# Fitting a nanobody to the helical face of a Kutzneria protein

The nanobody covers a mostly helical surface on a Kutzneria protein that contains a mycothiol-dependent maleylpyruvate isomerase metal-binding domain. This surface offers a patch of small and nonpolar residues bordered by charged side chains. All structures and binding outcomes here are computational predictions, and none comes from an assay.

Target sequence: MIATFLSAARSAASLLHSPALADAWSKPSALAEFRVSGLAGHLAGQVTNVGFFLDSPPLSAEPVIDAVRFYAQQADVDLDSDNARGIRDRSERNAGPAAVDLALRYDAAVTEIADRLTTMPSDQLVTVWNRWTMPLDQCLLTRVLELVIHADDLAVSIGVPTPSFSDEVVDATVTTLARIAVRKRGTVPVLRALSRRERSDDLATAF

Starting nanobody: QVQLQESGGGLVQAGGSLRLSCAASGNIRILRAMGWYRQAPGKEREFVAAIFSRGSTKYADSVKGRFTISRDNAKNTVYLQMNSLKPEDTAVYYCASLWFGYWGQGTQVTVSS

Here is the predicted structure of the unmutated complex.
Amino acid sequence: MIATFLSAARSAASLLHSPALADAWSKPSALAEFRVSGLAGHLAGQVTNVGFFLDSPPLSAEPVIDAVRFYAQQADVDLDSDNARGIRDRSERNAGPAAVDLALRYDAAVTEIADRLTTMPSDQLVTVWNRWTMPLDQCLLTRVLELVIHADDLAVSIGVPTPSFSDEVVDATVTTLARIAVRKRGTVPVLRALSRRERSDDLATAF
Amino acid sequence: QVQLQESGGGLVQAGGSLRLSCAASGNIRILRAMGWYRQAPGKEREFVAAIFSRGSTKYADSVKGRFTISRDNAKNTVYLQMNSLKPEDTAVYYCASLWFGYWGQGTQVTVSS
């Protein structure tokens, strides 16, 4: 998972360095709740937050969870909730004053996180948001999902092609999203959505 | 709820030294990785130095051997010791959190020839 995460993070970097991002910085994004700056901050946060997780002390007496359970226990998105507003506010702060500032911080974060991850076991426990205990590979899998999904959102918002991700990144993302959807919606709705147009249900999504 | 305030800037002759300070207040427990950046007139902001939670440091090539980043956790303050200053070091210097994007307002450093 470490190599997969770093591959996804490096692929997303092309968006953060794009002149189109700087040109669109203050404009509305394809996600109605985000400006382009906030969406860029949110995308970059999927990498920079790993630095915070690795710096966080262990939790006592918390159950260990995997990526599927992490998402399946989450409520569906409510754009008017305090949690959704908090995410948008933190994303704008993480964006900082200009696109170049975000890109500089992102590059430094990728380099430091890559150096640190090279010596870590994939099953080493990490603390996520001071709330959850996850194996490192599962924590990184959640970041890969967010990187892939939000890279497309940002690319659309600034009018550039969505970055190419490696087959390993795509396989991990699609497999995990399907497993989340099964856990949240049930096996049969997901199987129908993927295999039978005649019986598809719009509610078979992971998110 | 984090505030960063730089201080220690000023006018110095080439070859001189300055020490910049970045005092942190608020929810400072999230400020494990900190950096210094600078912006010269007419240029984009550039990386200068970083210090990470494990105490490791990184420097831009242009400042290696001349600048030292350090941290005093008791005072919640990050320092940039700048020695052998050159006119090319003239810039506004900013401290920032690396993980969460908090920035200070900057302090001017001017190096006269």
């Amino acid at each position: 998972m470490i190599a997969t995460f770093l591959s996804a993070a490096r692929s997303a970097a092309s968006l953060l360095h794009s002149p189109a991002l700087a040109d669109a910085w203050s404009k509305p994004s394809a996600l109605a709740e985000f400006r382009v700056s906030g969406l860029a901050g949110h995308l970059a946060g999927q990498v920079t937050n790993v630095g915070f997780f690795l710096d966080s002390p262990p939790l006592s007496a918390e159950p260990v969870i995997d990526a599927v359970r992490f998402y399946a226990q989450q409520a569906d998105v409510d754009l008017d909730s305090d949690n959704a507003r908090g995410i948008r506010d933190r994303s704008e702060r993480n964006a900082g004053p200009a696109a170049v500032d975000l890109a500089l911080r992102y590059d430094a974060a990728v380099t430091e996180i890559a150096d640190r991850l090279t010596t870590m076991p994939s099953d080493q426990l990490v603390t996520v948001w001071n709330r959850w205990t996850m194996p490192l590979d599962q924590c990184l899998l959640t970041r890969v999902l967010e990187l892939v999904i939000h890279a497309d959102d940002l690319a659309v918002s600034i009018g550039v092609p969505t970055p190419s991700f490696s087959d390993e990144v795509v396989d991990a993302t699609v497999t995990t999203l399907a497993r989340i959807a099964v856990r949240k919606r049930g096996t049969v709705p997901v199987l129908r959505a993927l295999s039978r147009r005649e019986r598809s249900d719009d509610l078979a999504t992971a998110f | 709820q984090v505030q960063l305030q730089e201080s220690g800037g000023g006018l110095v002759q080439a070859g001189g030294s300055l020490r910049l300070s970045c005092a942190a207040s608020g929810n400072i427990r999230i400020l494990r990785a900190m950096g210094w950046y600078r912006q010269a007139p007419g240029k984009e902001r550039e990386f200068v130095a970083a210090i990470f939670s494990r105490g490791s440091t990184k420097y831009a090539d242009s400042v290696k051997g001349r600048f030292t980043i350090s941290r005093d956790n008791a005072k919640n303050t990050v320092y940039l010791q700048m020695n052998s200053l050159k006119p090319e070091d003239t810039a506004v210097y900013y401290c920032a959190s690396l993980w969460f994007g908090y920035w200070g307002q900057g302090t001017q450093v001017t190096v006269s020839s």

Numbering runs sequentially along each chain, without an antibody scheme. At the start, Trp99 in the binder's CDR3 loop lies against target Thr48, Gly51, Phe52, Ala109, Glu112 and Ile113. CDR2 forms salt bridges with target Glu112 and Asp115, while the framework meets target Pro97, Asp101, Leu104 and Arg105. Each variant is built on the working design, the best one so far.

## Arginine 29 to serine, isoleucine 30 to valine, arginine 32 to asparagine

Would dropping these CDR1 swaps mean missing a better binder? Yes, predicted binding improves, and this becomes the working design.

Ser29 grazes target Phe52, whereas Arg29 had no steady contact. Val30 gives up isoleucine's packing on that same residue, and Asn32 rests against target Asp55 as arginine did. Binder Phe100 also loses contact with target Trp129. These contacts do not explain the gain, and no single swap can take the credit.

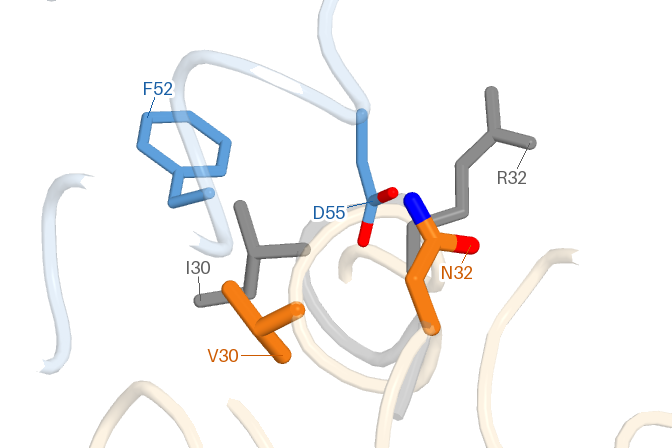
Arginine 32 to asparagine and isoleucine 30 to valine near target Phe52 and Asp55, with old side chains gray, new ones orange and target residues blue. Here and below, any dashes link polar atoms that lie close in one sampled model; only those that persist from model to model count as bonds in the text.

## Glycine 101 to glutamine

Following this CDR3 swap, how does the binder compare with the working design? It is predicted to bind far worse.

Gly101 brushes target Arg93, Asn94 and Arg105, but with glutamine the binder has no reliable placement. The loop may need glycine's small size or backbone freedom here.

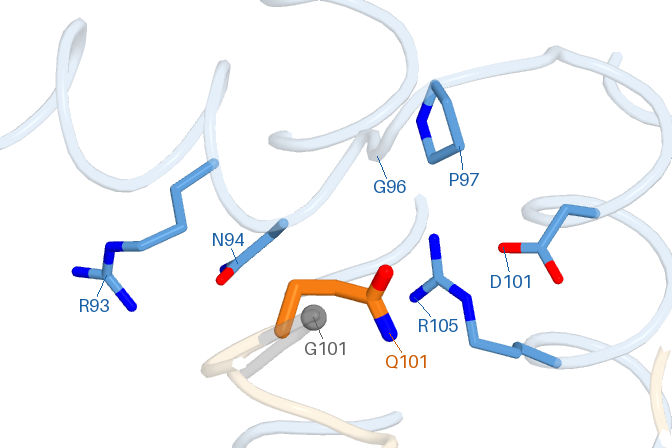
Glycine 101 to glutamine near target Arg93, Asn94 and Arg105.

## Phenylalanine 52 to tryptophan, serine 56 to glycine, tyrosine 102 to glutamate

Is this variant's predicted binding stronger or weaker? Much weaker.

In CDR2, binder Phe52 packs against target Glu112 and Ser56 hydrogen-bonds to it. In CDR3, Tyr102 both leans on and hydrogen-bonds to target Arg93. The variant's pose is uncertain, and added bulk, a lost hydroxyl or a lost ring could each be responsible.

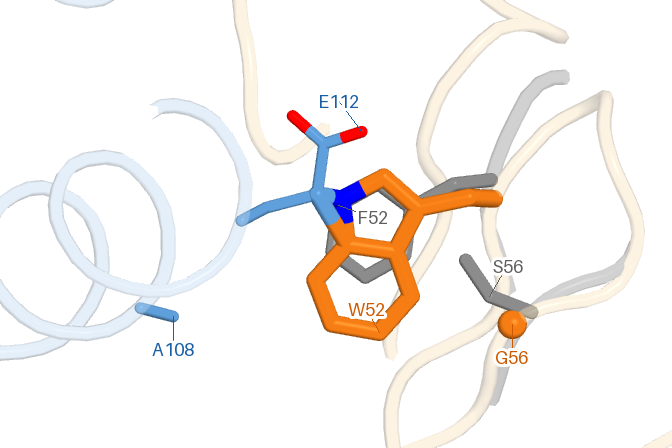
Phenylalanine 52 to tryptophan and serine 56 to glycine near target Ala108 and Glu112.

## Serine 97 to asparagine

Would leaving out this CDR3 swap sacrifice a better binder? No, computed binding declines.

Ser97 makes a backbone hydrogen bond with target Arg105, which Asn97 only skims. Binder Asn32 also loses target Asp55, and framework Trp103 loses target Pro97. The larger side chain may nudge the loop out of position.

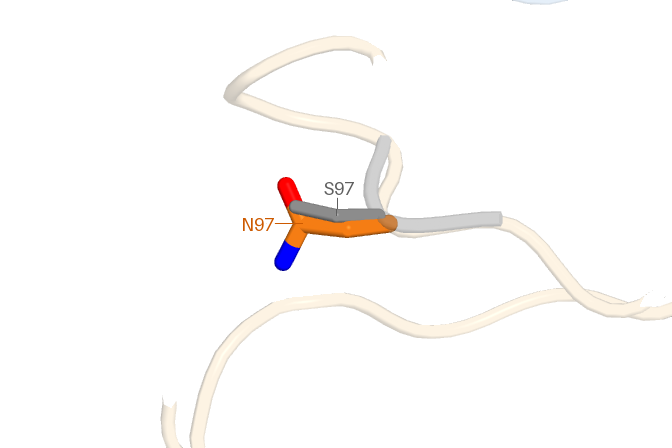
Serine 97 to asparagine, with no target residue close enough to draw.

## Asparagine 32 to valine, phenylalanine 52 to glutamate, leucine 98 to asparagine

With a swap in each CDR, how does this variant compare with the working design? Its modelled binding is far worse.

Binder Asn32 and Phe52 rest against target Asp55 and Glu112 respectively, and Leu98 makes a backbone hydrogen bond with target Arg105. No trustworthy pose emerges after the swaps. Repulsion between the new glutamate and target Glu112 is plausible, though not tested alone.

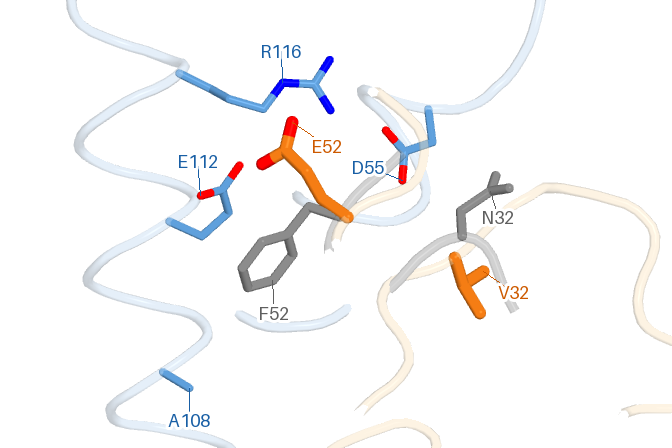
Phenylalanine 52 to glutamate and asparagine 32 to valine, laid onto the earlier design's pose near target Asp55 and Glu112.

## Tryptophan 99 to glutamine

Which word fits predicted binding after this CDR3 swap, stronger or weaker? Weaker, by a wide margin.

Trp99 spans target Thr48, Gly51, Phe52, Ala109 and Ile113 and hydrogen-bonds to target Asp55. With glutamine, the binder cannot be placed confidently. An amide can still donate a hydrogen bond, but probably cannot replace the broad nonpolar face of the indole ring.

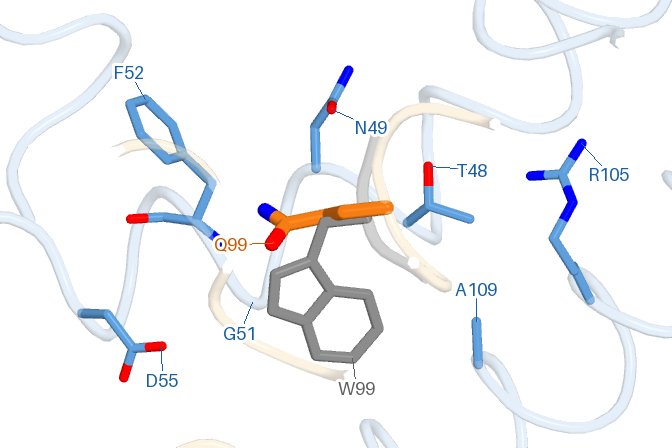
Tryptophan 99 to glutamine near target Thr48, Gly51, Phe52 and Asp55.

## Leucine 98 to phenylalanine, phenylalanine 100 to lysine, tyrosine 102 to leucine

Would discarding these CDR3 swaps mean losing a better binder? No, predicted binding falls sharply.

In the working design, Leu98 bonds to target Arg105, Phe100 lies against target Phe52, and both Phe100 and Tyr102 hydrogen-bond to target Arg93. The variant has no dependable pose. Losing the rings at 100 and 102 may hurt, as may placing lysine near target arginines.

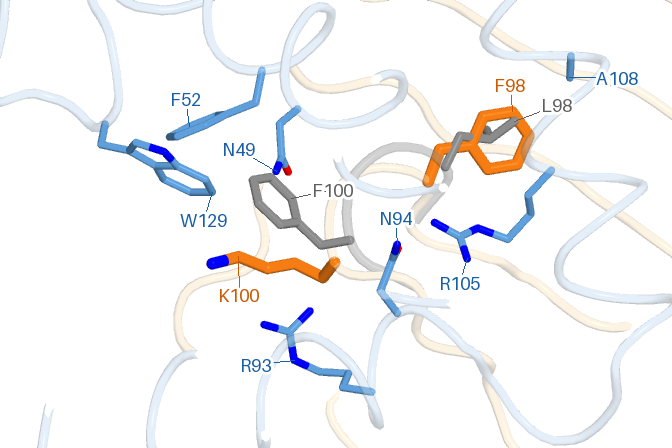
Leucine 98 to phenylalanine and phenylalanine 100 to lysine, laid onto the earlier design's pose near target Phe52, Arg93 and Arg105.

## Tryptophan 99 to glutamine, phenylalanine 100 to valine, tyrosine 102 to glutamate

After these CDR3 swaps, how does binding compare with the working design's? It is expected to be far worse.

The rings that cover target Phe52 and Arg93 are gone, and the binding mode is unresolved. Gln99 is already damaging alone, so this variant says little about the other swaps.

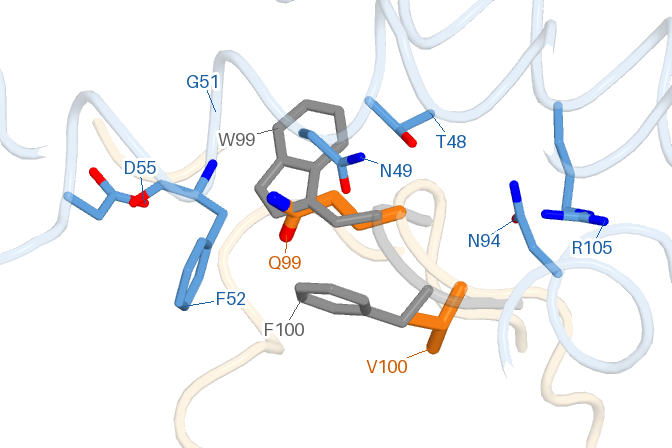
Tryptophan 99 to glutamine and phenylalanine 100 to valine near target Thr48, Phe52 and Asp55.

## Leucine 98 to glutamate

Does this CDR3 swap make computed binding stronger or weaker? Far weaker.

The backbone hydrogen bond with target Arg105 survives, and framework Tyr37 even gains contact with that arginine, so the contacts do not account for the drop. One possibility is the cost of stripping water from a carboxylate near the nonpolar target Ala108.

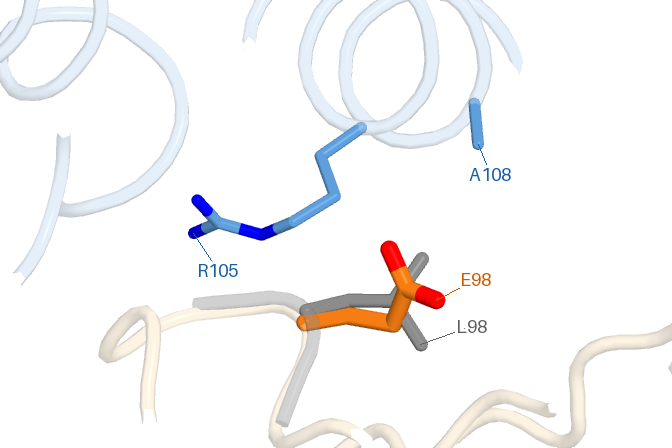
Leucine 98 to glutamate near target Arg105 and Ala108.

## Serine 97 to isoleucine, phenylalanine 100 to serine, tyrosine 102 to arginine

If these CDR3 swaps are dropped, is a better binder missed? No, the variant is predicted to bind much worse.

The original residues engage target Arg105, Phe52 and Arg93, while their replacements leave the pose in doubt. Ser100 offers little nonpolar surface and Arg102 could repel target Arg93, but their effects cannot be separated from that of Ile97.

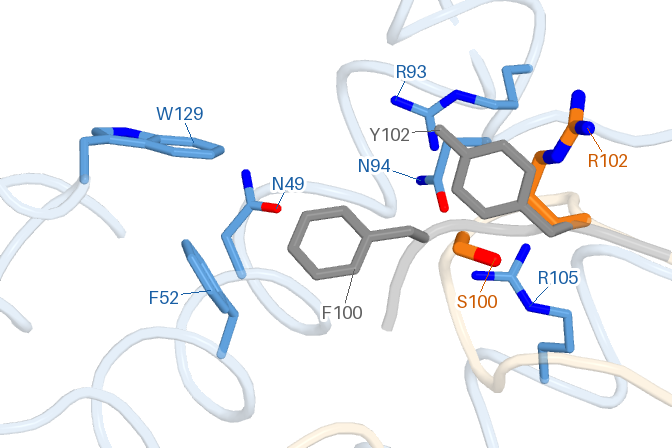
Phenylalanine 100 to serine and tyrosine 102 to arginine, laid onto the earlier design's pose near target Phe52 and Arg93.

## Asparagine 32 to serine

Following this CDR1 swap, where does the binder stand against the working design? Predicted binding is comparable, so Asn32 stays.

Ser32 keeps the packing against target Asp55 and adds a hydrogen bond to it, while binder Phe100 regains target Trp129. Extra contacts need not bring a gain, perhaps because a new hydrogen bond merely replaces one with water.

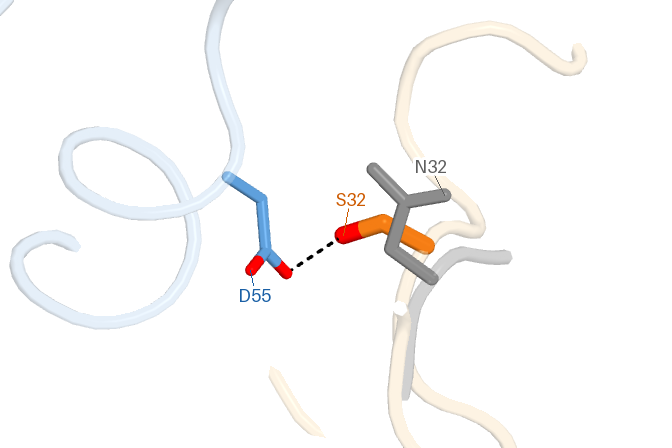
Asparagine 32 to serine beside target Asp55.

## Asparagine 32 to serine, leucine 98 to alanine, glycine 101 to serine

Is modelled binding stronger or weaker with these swaps? Much weaker.

The old residues touch target Asp55, Arg105 and, lightly, Arg93 and Asn94. The variant finds no convincing placement. Since Ser32 is tolerated alone, suspicion falls on CDR3, where Ala98 removes nonpolar bulk and Ser101 may crowd the loop.

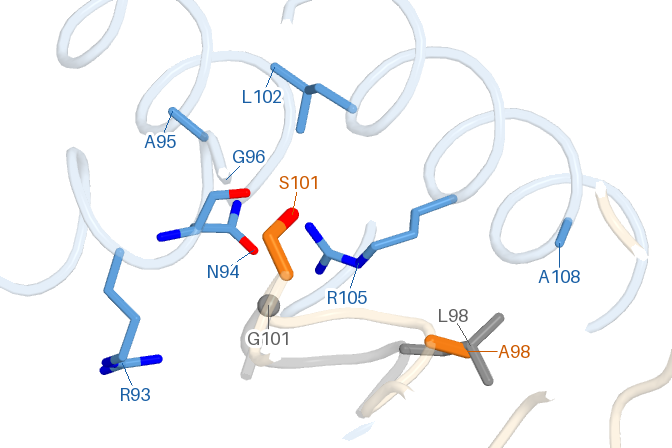
Glycine 101 to serine and leucine 98 to alanine, laid onto the earlier design's pose near target Arg93, Asn94 and Arg105.

## Leucine 98 to isoleucine, phenylalanine 100 to serine, glycine 101 to glutamate

Would passing over these CDR3 swaps cost a better binder? No, computed binding drops steeply.

The working design's contacts here, chiefly with target Arg105, Phe52 and Arg93, give way to an uncertain pose. Removing the Phe100 ring or replacing Gly101 could explain this, but no individual swap can be judged from the combination.

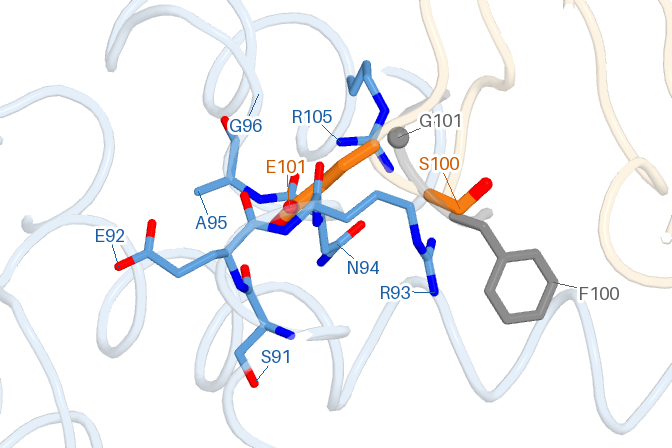
Glycine 101 to glutamate and phenylalanine 100 to serine near target Arg93, Asn94 and Arg105.

## Serine 97 to tryptophan, tryptophan 99 to leucine, tyrosine 102 to tryptophan

How does this CDR3 variant compare with the working design? It is predicted to bind far worse.

Leu99 reaches target Thr48, Ala109, Glu112 and Ile113 but misses Gly51, Phe52 and Asp55. Trp97 only grazes target Arg105, and Trp102 lets go of target Arg93.

Elsewhere, binder Ala33 gains target Glu112, and binder Phe52 gains target Ala108 and Thr111. Binder Asn32 and Ser53 lose target Asp55, and Lys58 loses its salt bridge to target Asp115. This suggests that the binder shifts, giving up polar anchors.

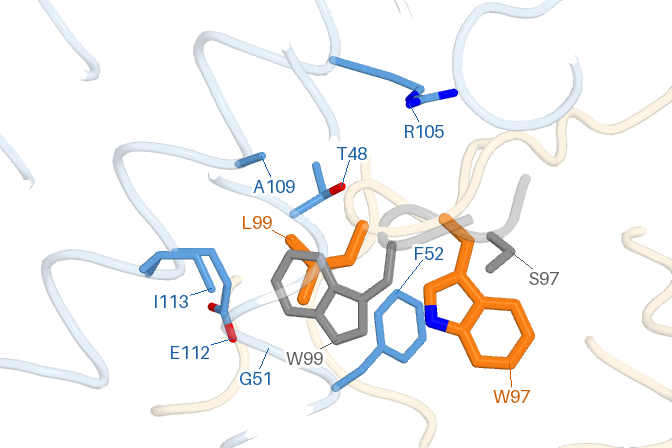
Tryptophan 99 to leucine and serine 97 to tryptophan near target Thr48, Arg105, Ala109 and Ile113.

## Leucine 98 to serine

Stronger or weaker: which describes predicted binding after this CDR3 swap? Far weaker.

Ser98 settles against target Ala108 and Ala109 but loses the backbone hydrogen bond with target Arg105. As in the previous variant, binder Ala33 and Phe52 gain packing while links to target Asp55 and Asp115 break. A small polar residue may let the loop slip into a poorer position.

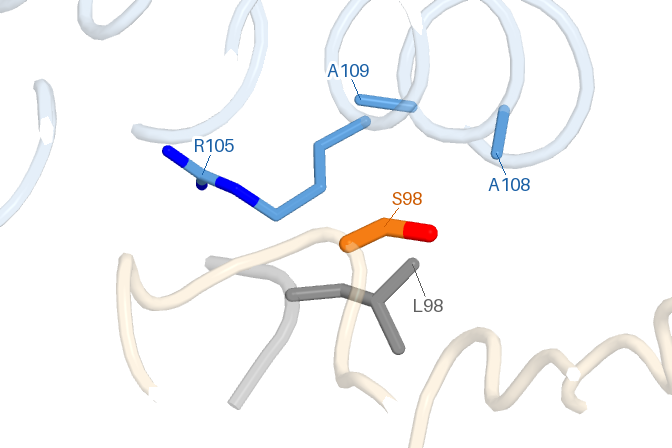
Leucine 98 to serine near target Arg105, Ala108 and Ala109.

## Leucine 98 to isoleucine

Would dropping this CDR3 swap mean missing a better binder? Yes, predicted binding improves, and Ile98 joins the working design.

Ile98 keeps leucine's backbone hydrogen bond with target Arg105 and adds packing against target Ala108 and Ala109. Branching closer to the backbone probably brings nonpolar surface to those alanines without displacing the loop. Its earlier appearance alongside Ser100 and Glu101 shows how a combination can hide a useful swap.

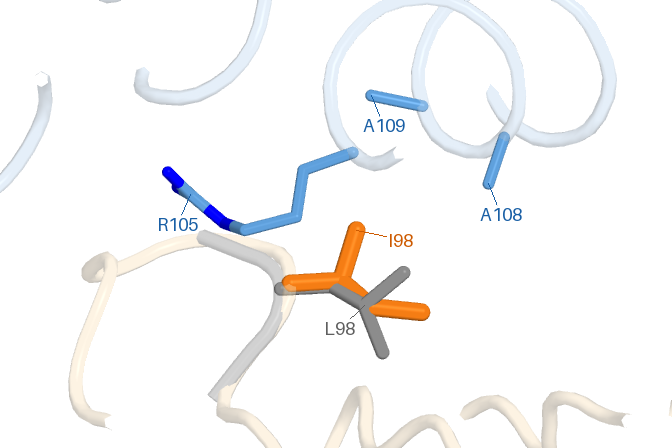
Leucine 98 to isoleucine near target Arg105, Ala108 and Ala109.

## The design and its interface

The best design overall carries arginine 29 to serine, isoleucine 30 to valine, arginine 32 to asparagine and leucine 98 to isoleucine. It is predicted to bind far better than the starting nanobody, with a confidently modelled interface.

Final sequence: QVQLQESGGGLVQAGGSLRLSCAASGNISVLNAMGWYRQAPGKEREFVAAIFSRGSTKYADSVKGRFTISRDNAKNTVYLQMNSLKPEDTAVYYCASIWFGYWGQGTQVTVSS

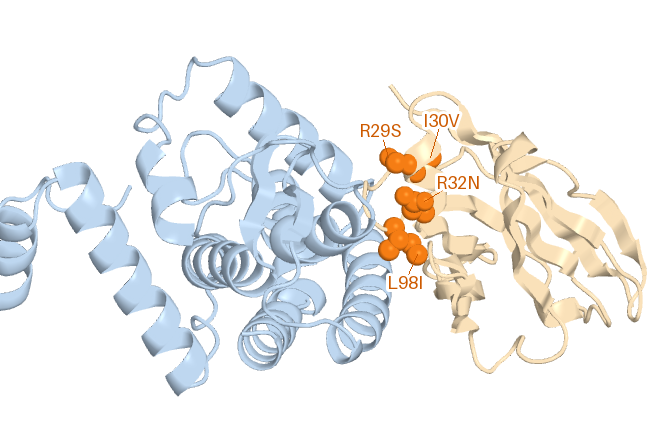
The whole final complex, with the target pale blue, the binder pale orange and side chains that differ from the start as orange spheres.

The predictions favor an interface centered on CDR3, with tryptophan at 99 to span the nonpolar patch and reach target Asp55. They prefer isoleucine at 98 against the target alanines, and the small Ser97 and Gly101 nearby. Aromatic Phe100 and Tyr102 look worth keeping against target Phe52 and Arg93, although neither is swapped alone.

Around this core, binder position 32 accepts asparagine or serine. The modelled salt bridges from binder Arg45, Arg54 and Lys58 suit target Asp101, Glu112 and Asp115, though these positions are never varied. The predictions argue against glutamate or serine at 98, larger residues at 97 or 101, and giving up the indole ring at 99.